The sulfurtransferase TusA from Burkholderiales poses a problem of mixed chemistry: at this largely helical site, nonpolar side chains lie among charged and polar ones, so a binder must cover the former without stranding the latter away from water.

Target sequence: MSASDATGGAGELPAHQHEVDATGLNCPLPILRAKKALAQMGSGDVLRVLTTDPNAVRDFQAFSRQTGNALLAQQSDDGRTAHFLRRR

Starting antibody Fv: VH: EVQLVESGGGLVQPGGSLRLSCAASGFDSDIYWTHWVRQAPGKGLEWVASIITLLNIPYYADSVKGRFTISADTSKNTAYLQMNSLRAEDTAVYYCAREDYDDDHFKYRGFDYWGQGTLVTVSS VL: DIQMTQSPSSLSASVGDRVTITCRASQDIGNNLAWYQQKPGKAPKLLIYSADYLHSGVPSRFSGSRSGTDFTLTISSLQPEDFATYYCQQVDSYNGKITFGQGTKVEIK

This is the structural model for those sequences.
């Protein structure tokens, strides 16, 4: 986490260049959407993926471990989670 | 030619172990489920275990949890079912089946590909 | 866990008959249901997915429908090659568990 975030609550979210809305989709469809988007991005770019499937938190952690796309942050709010992935 | 081939079945005594393989060929999808479904002689279909090969996240029926382990080797396009502590009621034909996804999938697709099955017999 | 109650367990019908097979889910599963045909000694074959979508290559005499938690497979005009056992199957989108109905054996008179 960046040292610049001193609010003590929400934490600092990474800047992102791309976004995918995967709300309403269940495992593994959010991962498929994210993988397709990452394949079209440059190395180092950040993808923000939005989900409502509770399994997505675990799934994106596994995806990051298996593919090497870094999972920078996950922020959940009111049944929605944003996942931030840096293209390797 | 799309194909799933199971292997590793055979006769084993109660308490024994077997490892089943499901070799896939002719598929071009990056994301898919592999499922194991069994059918005891004269009985219906029973789901056993599933894995998403990209994520390596396994799922098990309660009847096999703790005894069976599903795994996948994506470099060989092969999934495995390690069966330990086998019981007579595990006797069945074991099918592997596959659920593939593409970019346009928004709906449940069912198991669109099946192997021919491999027989596991557990008896003294 | 979600239970699937399939009926009838067996039936006999003549070529040309309209045949219906039903599955009831113990709770709401949306459209997360598939139908399979299995002939003796063979692996199951997918017929219908997402309750009412016809799988590629399946004859149009097969159709699926849903009313709440009740699901129906219909064969509009039974053919000799439709002798088989039919299964419904659901997936629980929350926990990934899968359940098949107990099957319906269709015999041609």

Every judgment of binding here comes from scoring predicted structures, so neither structures nor outcomes are measured. H: and L: mark the binder's heavy and light chains, each numbered sequentially, and unprefixed residues belong to the target. Each trial is built on and compared with the incumbent, the best design so far.

Trial 1 mutates H:isoleucine 31 to threonine, H:isoleucine 57 to phenylalanine and H:histidine 105 to asparagine. H:Ile31 in CDR-H1 rests against Leu32 and Lys35, H:Ile57 in CDR-H2 meets Arg58, Asp59 and Ala62, and H:His105 in CDR-H3 grazes Leu29. The set is expected to hurt badly. No reliable pose emerges, so lost nonpolar contact or crowding by the new ring is only a guess.

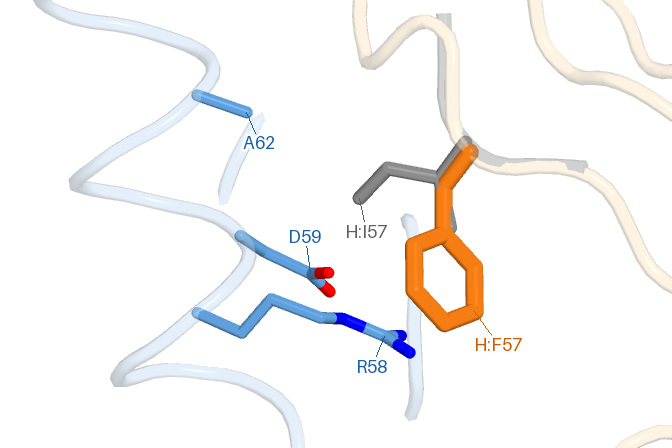
H:isoleucine 57 to phenylalanine is overlaid on the earlier pose, with the old side chain gray, the new one orange, and target Arg58, Asp59 and Ala62 blue. Throughout, dashed lines are the polar contacts of just the one model drawn; the discussion ignores those that don't recur across predictions.

Trial 2 changes L:tyrosine 94 to isoleucine and L:asparagine 95 to threonine, both in CDR-L3. L:Tyr94 has a backbone hydrogen bond with Asn55, while L:Asn95 has no lasting partner. This pair is expected to help, and both mutations enter the incumbent. L:Ile94 keeps the bond and adds contact with Pro54, plausibly because its branched hydrocarbon suits the proline ring. L:Thr95 stays unengaged, though its contribution cannot be separated.

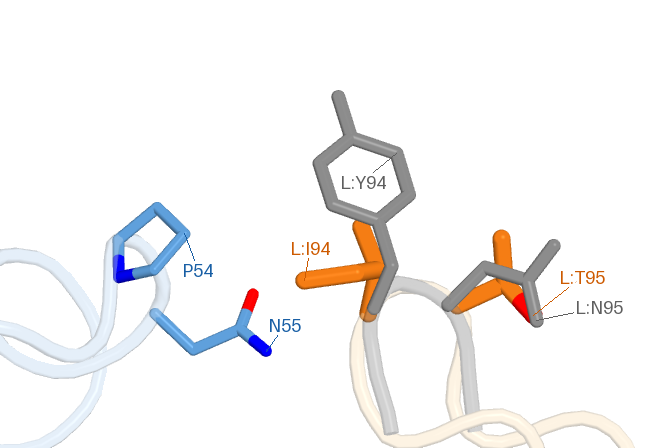
L:tyrosine 94 to isoleucine and L:asparagine 95 to threonine appear with Pro54 and Asn55.

Trial 3 combines H:leucine 55 to arginine, H:isoleucine 57 to phenylalanine and H:aspartate 102 to phenylalanine. H:Leu55 in CDR-H2 nestles among Ile31, Asp59, Ala62 and Phe63, beside H:Ile57 on the Arg58 helix; H:Asp102 has no regular contact. Predicted binding is hurt severely. The complex cannot be modelled confidently, but a charge may fit poorly in the leucine's mostly nonpolar niche, even with Asp59 nearby.

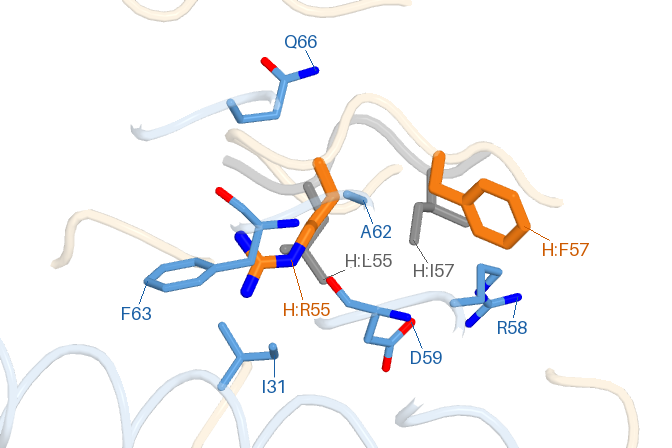
H:leucine 55 to arginine and H:isoleucine 57 to phenylalanine are laid onto the earlier pose near Ile31, Arg58, Asp59 and Phe63.

Trial 4 takes H:asparagine 56 to threonine, H:tyrosine 59 to glutamate and H:aspartate 104 to glutamine. H:Tyr59 in CDR-H2 hydrogen-bonds to Arg58, whereas H:Asn56 and H:Asp104 only brush Gln66 and Lys36, respectively. The mutations are expected to hurt greatly. H:Thr56 still brushes Gln66, but H:Glu59 hardly reaches Arg58, H:Gln104 disengages, and H:Leu54 loses Lys35. Opposite charge apparently does not make up for the tyrosine's reach.

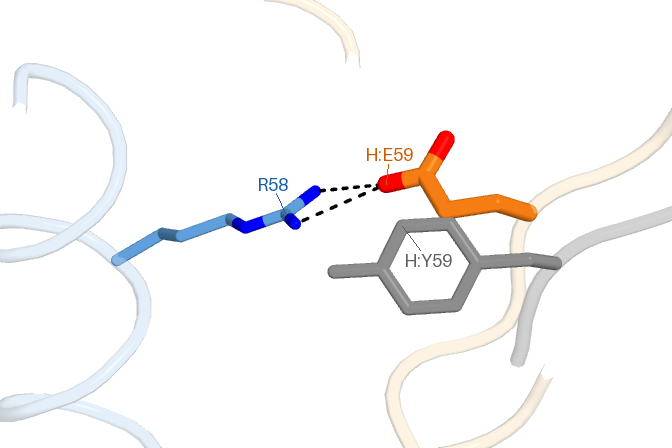
H:tyrosine 59 to glutamate is shown with Arg58.

In trial 5, the mutations are H:leucine 55 to isoleucine, H:tyrosine 59 to alanine and H:tyrosine 101 to tryptophan. H:Leu55 occupies its niche by Phe63, H:Tyr59 bonds to Arg58, and H:Tyr101 in CDR-H3 covers Pro28, Leu29 and Leu32. Together they are expected to hurt. H:Ile55 retains the leucine's partners, but H:Ala59 gives up Arg58 and H:Trp101 holds only Pro28. Those losses are the likely cost; a larger ring need not cover more target.

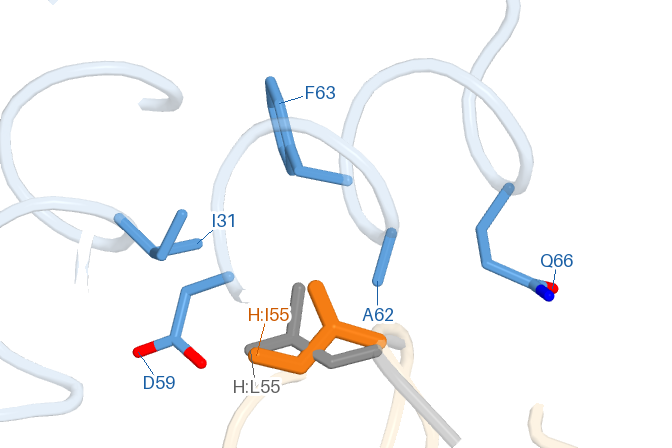
H:leucine 55 to isoleucine is drawn among Ile31, Asp59, Ala62 and Phe63.

Trial 6 tries H:tyrosine 59 to glutamate, H:histidine 105 to leucine and L:isoleucine 94 to threonine. The old residues respectively bond to Arg58, graze Leu29, and engage Pro54 and Asn55. The expected effect is to hurt binding. H:Glu59 now forms a salt bridge with Arg58, H:Leu105 has no stable partner, and L:Thr94 keeps the backbone bond but loses Pro54. Elsewhere, H:Ile52 leaves Pro28 and H:Leu54 trades Lys35 and Phe63 for Gln66, while H:Ile31 gains Phe63 and H:Trp33 gains Cys27. The lost packing seems to outweigh the gains.

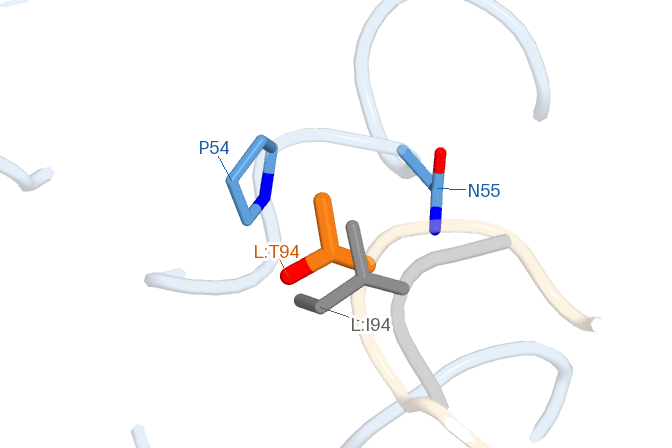
L:isoleucine 94 to threonine appears beside Pro54 and Asn55.

Trial 7 changes H:leucine 54 to isoleucine, H:tyrosine 101 to phenylalanine and H:aspartate 104 to leucine. H:Leu54 in CDR-H2 lies against Lys35, Phe63 and Thr67, H:Tyr101 spans Pro28, Leu29 and Leu32, and H:Asp104 skims Lys36. This combination is expected to hurt. H:Ile54 preserves its partners, while H:Phe101 loses Leu32 and H:Leu104 falls out of contact, suggesting that the cost lies in CDR-H3.

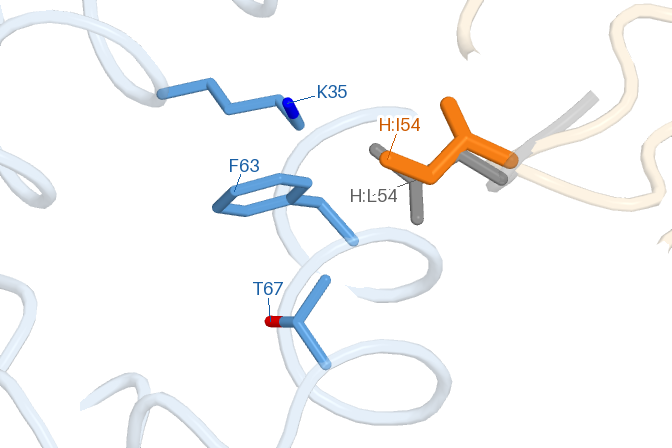
H:leucine 54 to isoleucine is shown with Lys35, Phe63 and Thr67.

Trial 8 pairs H:isoleucine 31 to methionine with H:aspartate 103 to tyrosine. H:Ile31 leans on Leu32 and Lys35, and H:Asp103 on Lys36. They are expected to hurt considerably. Without a trustworthy pose, contacts cannot explain why, though both replacements are longer and a negative charge near Lys36 disappears.

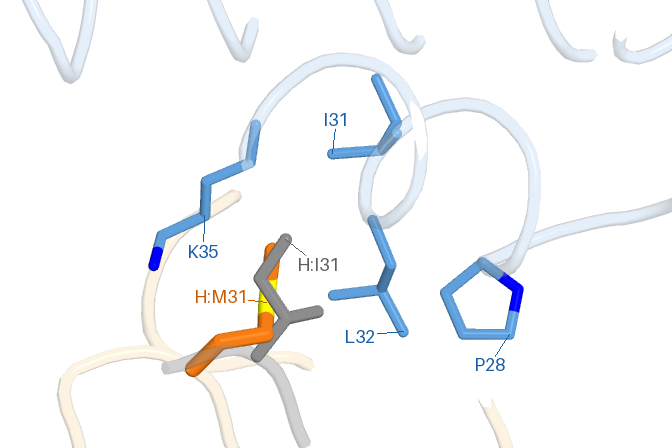
H:isoleucine 31 to methionine appears with target Pro28, Ile31, Leu32 and Lys35.

Trial 9 mutates H:leucine 54 to threonine, H:isoleucine 57 to tyrosine and H:aspartate 104 to glutamate. H:Leu54 touches Lys35, Phe63 and Thr67, H:Ile57 touches Arg58, Asp59 and Ala62, and H:Asp104 just reaches Lys36. Modelled binding is badly hurt. No dependable pose results; possibly CDR-H2 needs compact, nonpolar side chains against these helices.

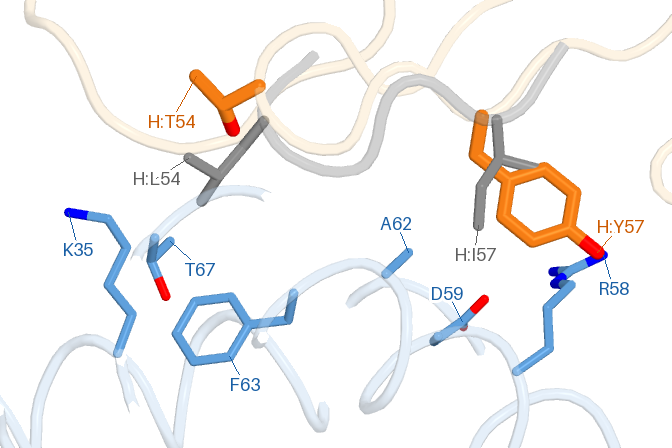
H:isoleucine 57 to tyrosine and H:leucine 54 to threonine are overlaid on the earlier pose by Lys35, Arg58, Ala62 and Phe63.

Trial 10 brings H:leucine 54 to isoleucine, L:serine 93 to tyrosine and L:isoleucine 98 to valine. H:Leu54 contacts Lys35, Phe63 and Thr67; in CDR-L3, L:Ser93 meets Asn26 and L:Ile98 has no persistent partner. The trio is expected to help and is carried forward. H:Ile54 only skims Gln66 and Thr67, L:Tyr93 brushes Asn26, Cys27 and Asn55, and L:Val98 remains unengaged. However, H:Tyr108 now lies against Asn26 and hydrogen-bonds to the backbone of Asn26 and Cys27. That indirect gain may outweigh H:Ile52 leaving Pro28 and H:Ile57 leaving Ala62.

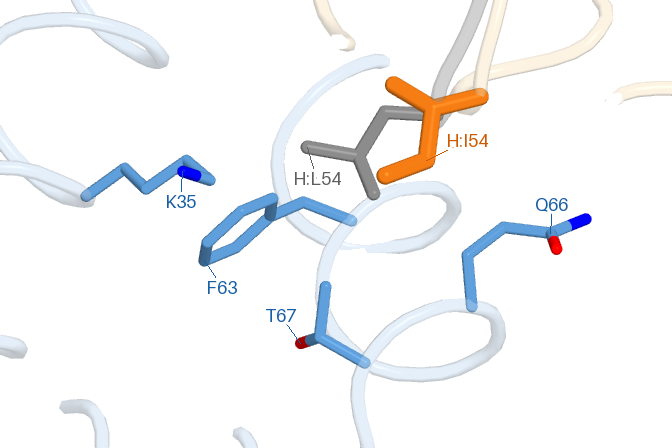
H:leucine 54 to isoleucine is drawn with Lys35, Phe63, Gln66 and Thr67.

Trial 11 alters CDR-H3 through H:tyrosine 101 to aspartate, H:aspartate 104 to glutamate and H:lysine 107 to leucine. Only H:Tyr101 has firm partners, Pro28, Leu29 and Leu32. These changes are expected to hurt severely. H:Asp101 merely grazes Leu32, H:Glu104 stays unengaged, H:Phe106 loses Arg33 and H:Tyr108 loses Asn26. Fresh contacts, including H:Leu107 against Leu25, apparently cannot offset replacing a ring with a carboxylate over a nonpolar patch.

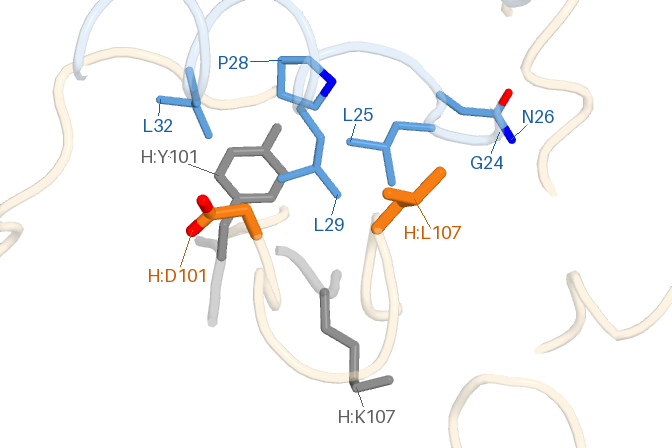
H:tyrosine 101 to aspartate and H:lysine 107 to leucine appear with Leu25, Pro28, Leu29 and Leu32.

Trial 12 takes H:isoleucine 52 to glutamate, H:isoleucine 57 to asparagine and H:tyrosine 101 to valine. H:Ile52 currently rests on Cys27, H:Ile57 on Arg58 and Asp59, and H:Tyr101 on the Pro28 patch. The prediction is that they hurt greatly. The binder's placement is uncertain, but each mutation removes nonpolar surface, a plausible cause.

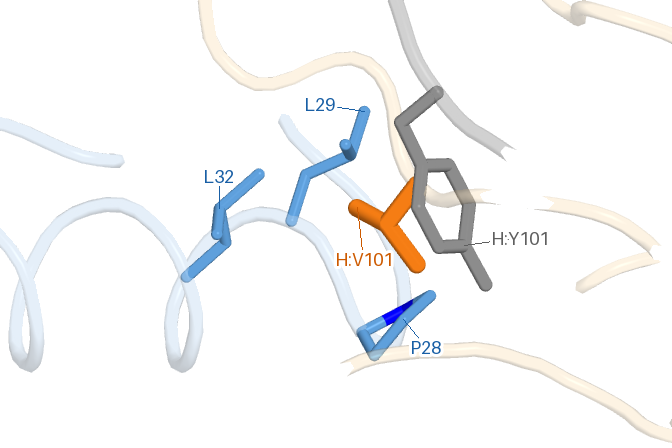
H:tyrosine 101 to valine is laid onto the earlier pose beside Pro28, Leu29 and Leu32.

Trial 13 combines H:tryptophan 33 to arginine, H:aspartate 104 to glutamate and L:aspartate 52 to serine. H:Trp33 in CDR-H1 sits against Pro28, and neither aspartate has a consistent contact. Expected to help, all three join the incumbent. H:Arg33 hydrogen-bonds to the Cys27 backbone, H:Glu104 brushes Lys36, and L:Ser52 in CDR-L2 stays clear. H:Asp103 gains Leu32 and a backbone hydrogen bond with Lys36, although H:Tyr108 loses its packing against Asn26. A long hydrogen-bond donor may suit this target loop, but the arginine is not tested alone.

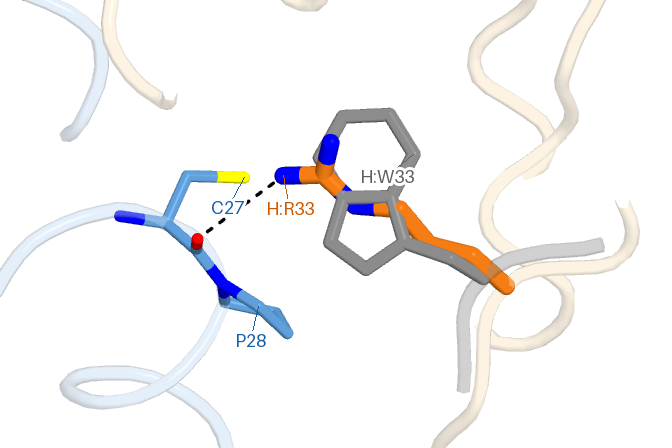
H:tryptophan 33 to arginine is shown with Cys27 and Pro28.

Trial 14 changes H:isoleucine 31 to leucine, H:aspartate 102 to lysine and L:tyrosine 93 to phenylalanine. H:Ile31 fits against Pro28, Leu32 and Lys35, H:Asp102 grazes Leu32, and L:Tyr93 brushes Asn26, Cys27 and Asn55. The set is expected to hurt badly. The pose shifts: H:Leu31 and H:Lys102 lack stable contacts, and L:Phe93 only skims Asn55. H:Asp30 loses its salt bridge to Lys35 and H:Ile54 leaves Phe63 and Thr67, while H:Phe106 picks up Gly24 and Leu25. Altered branching, or added positive charge near a basic helix, could be responsible.

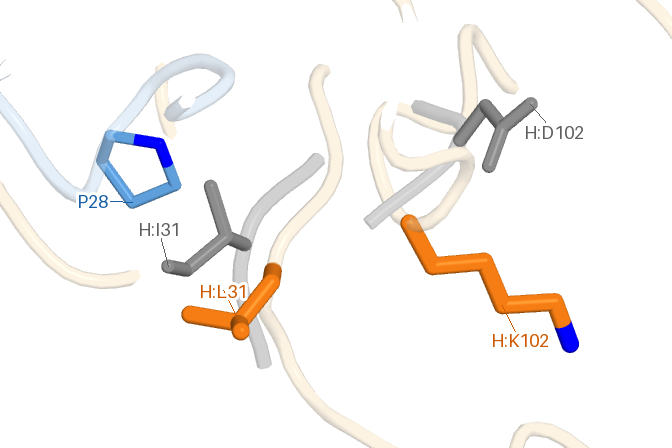
H:isoleucine 31 to leucine and H:aspartate 102 to lysine appear with Pro28, the old binder laid onto the new pose.

Trial 15 pairs H:aspartate 30 to glutamate with H:isoleucine 31 to arginine. H:Asp30 forms the Lys35 salt bridge, and H:Ile31 touches Pro28, Leu32 and Lys35. Predicted binding is hurt severely. No convincing pose is found, though arginine plausibly clashes with the nonpolar patch and repels Lys35.

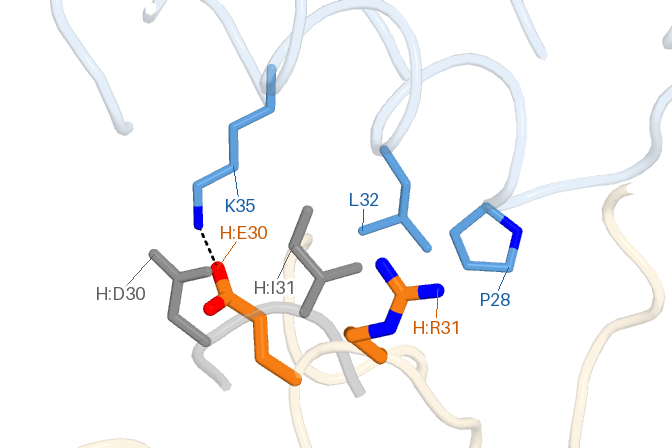
H:isoleucine 31 to arginine and H:aspartate 30 to glutamate are drawn with Pro28, Leu32 and Lys35.

The best design overall comes from trial 13 and carries the mutations of trials 2, 10 and 13. Together they are expected to help greatly relative to the start, and the interface is confidently predicted.

Final sequence: VH: EVQLVESGGGLVQPGGSLRLSCAASGFDSDIYRTHWVRQAPGKGLEWVASIITILNIPYYADSVKGRFTISADTSKNTAYLQMNSLRAEDTAVYYCAREDYDDEHFKYRGFDYWGQGTLVTVSS VL: DIQMTQSPSSLSASVGDRVTITCRASQDIGNNLAWYQQKPGKAPKLLIYSASYLHSGVPSRFSGSRSGTDFTLTISSLQPEDFATYYCQQVDYITGKVTFGQGTKVEIK

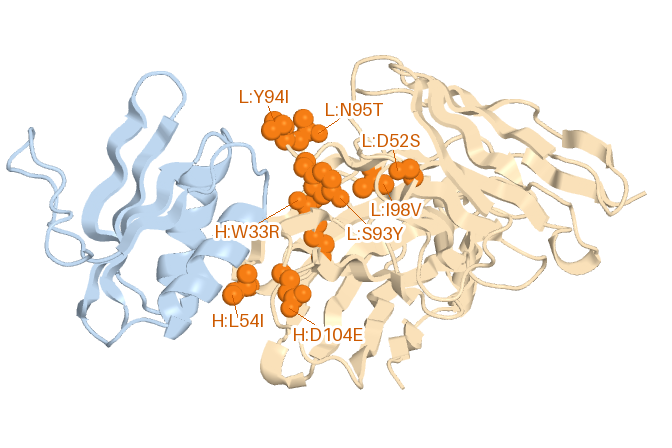
The whole final complex shows the target in pale blue and the binder in pale orange, with side chains that differ from the start as orange spheres.

The predictions favor aliphatic side chains against the helices: H:Ile31 by Pro28, Leu32 and Lys35, H:Ile54 and H:Leu55 around Phe63, and H:Ile57 by Arg58 and Ala62. They favor aromatic rings over the nonpolar patch, with H:Tyr101 on Pro28 and Leu29 and H:Phe106 on Leu32 and neighboring Arg33, plus branched L:Ile94 on Pro54. Polar groups fare best with specific partners: H:Asp30 with Lys35, H:Tyr59 with Arg58, H:Asp103 with Lys36, and H:Arg33 and H:Tyr108 with the loop backbone around Cys27. The computed results argue against replacing H:Ile31, H:Ile57, H:Tyr59 or H:Tyr101, or putting polar side chains in place of H:Ile54 or H:Leu55, although each warning rests on mutations made in combination.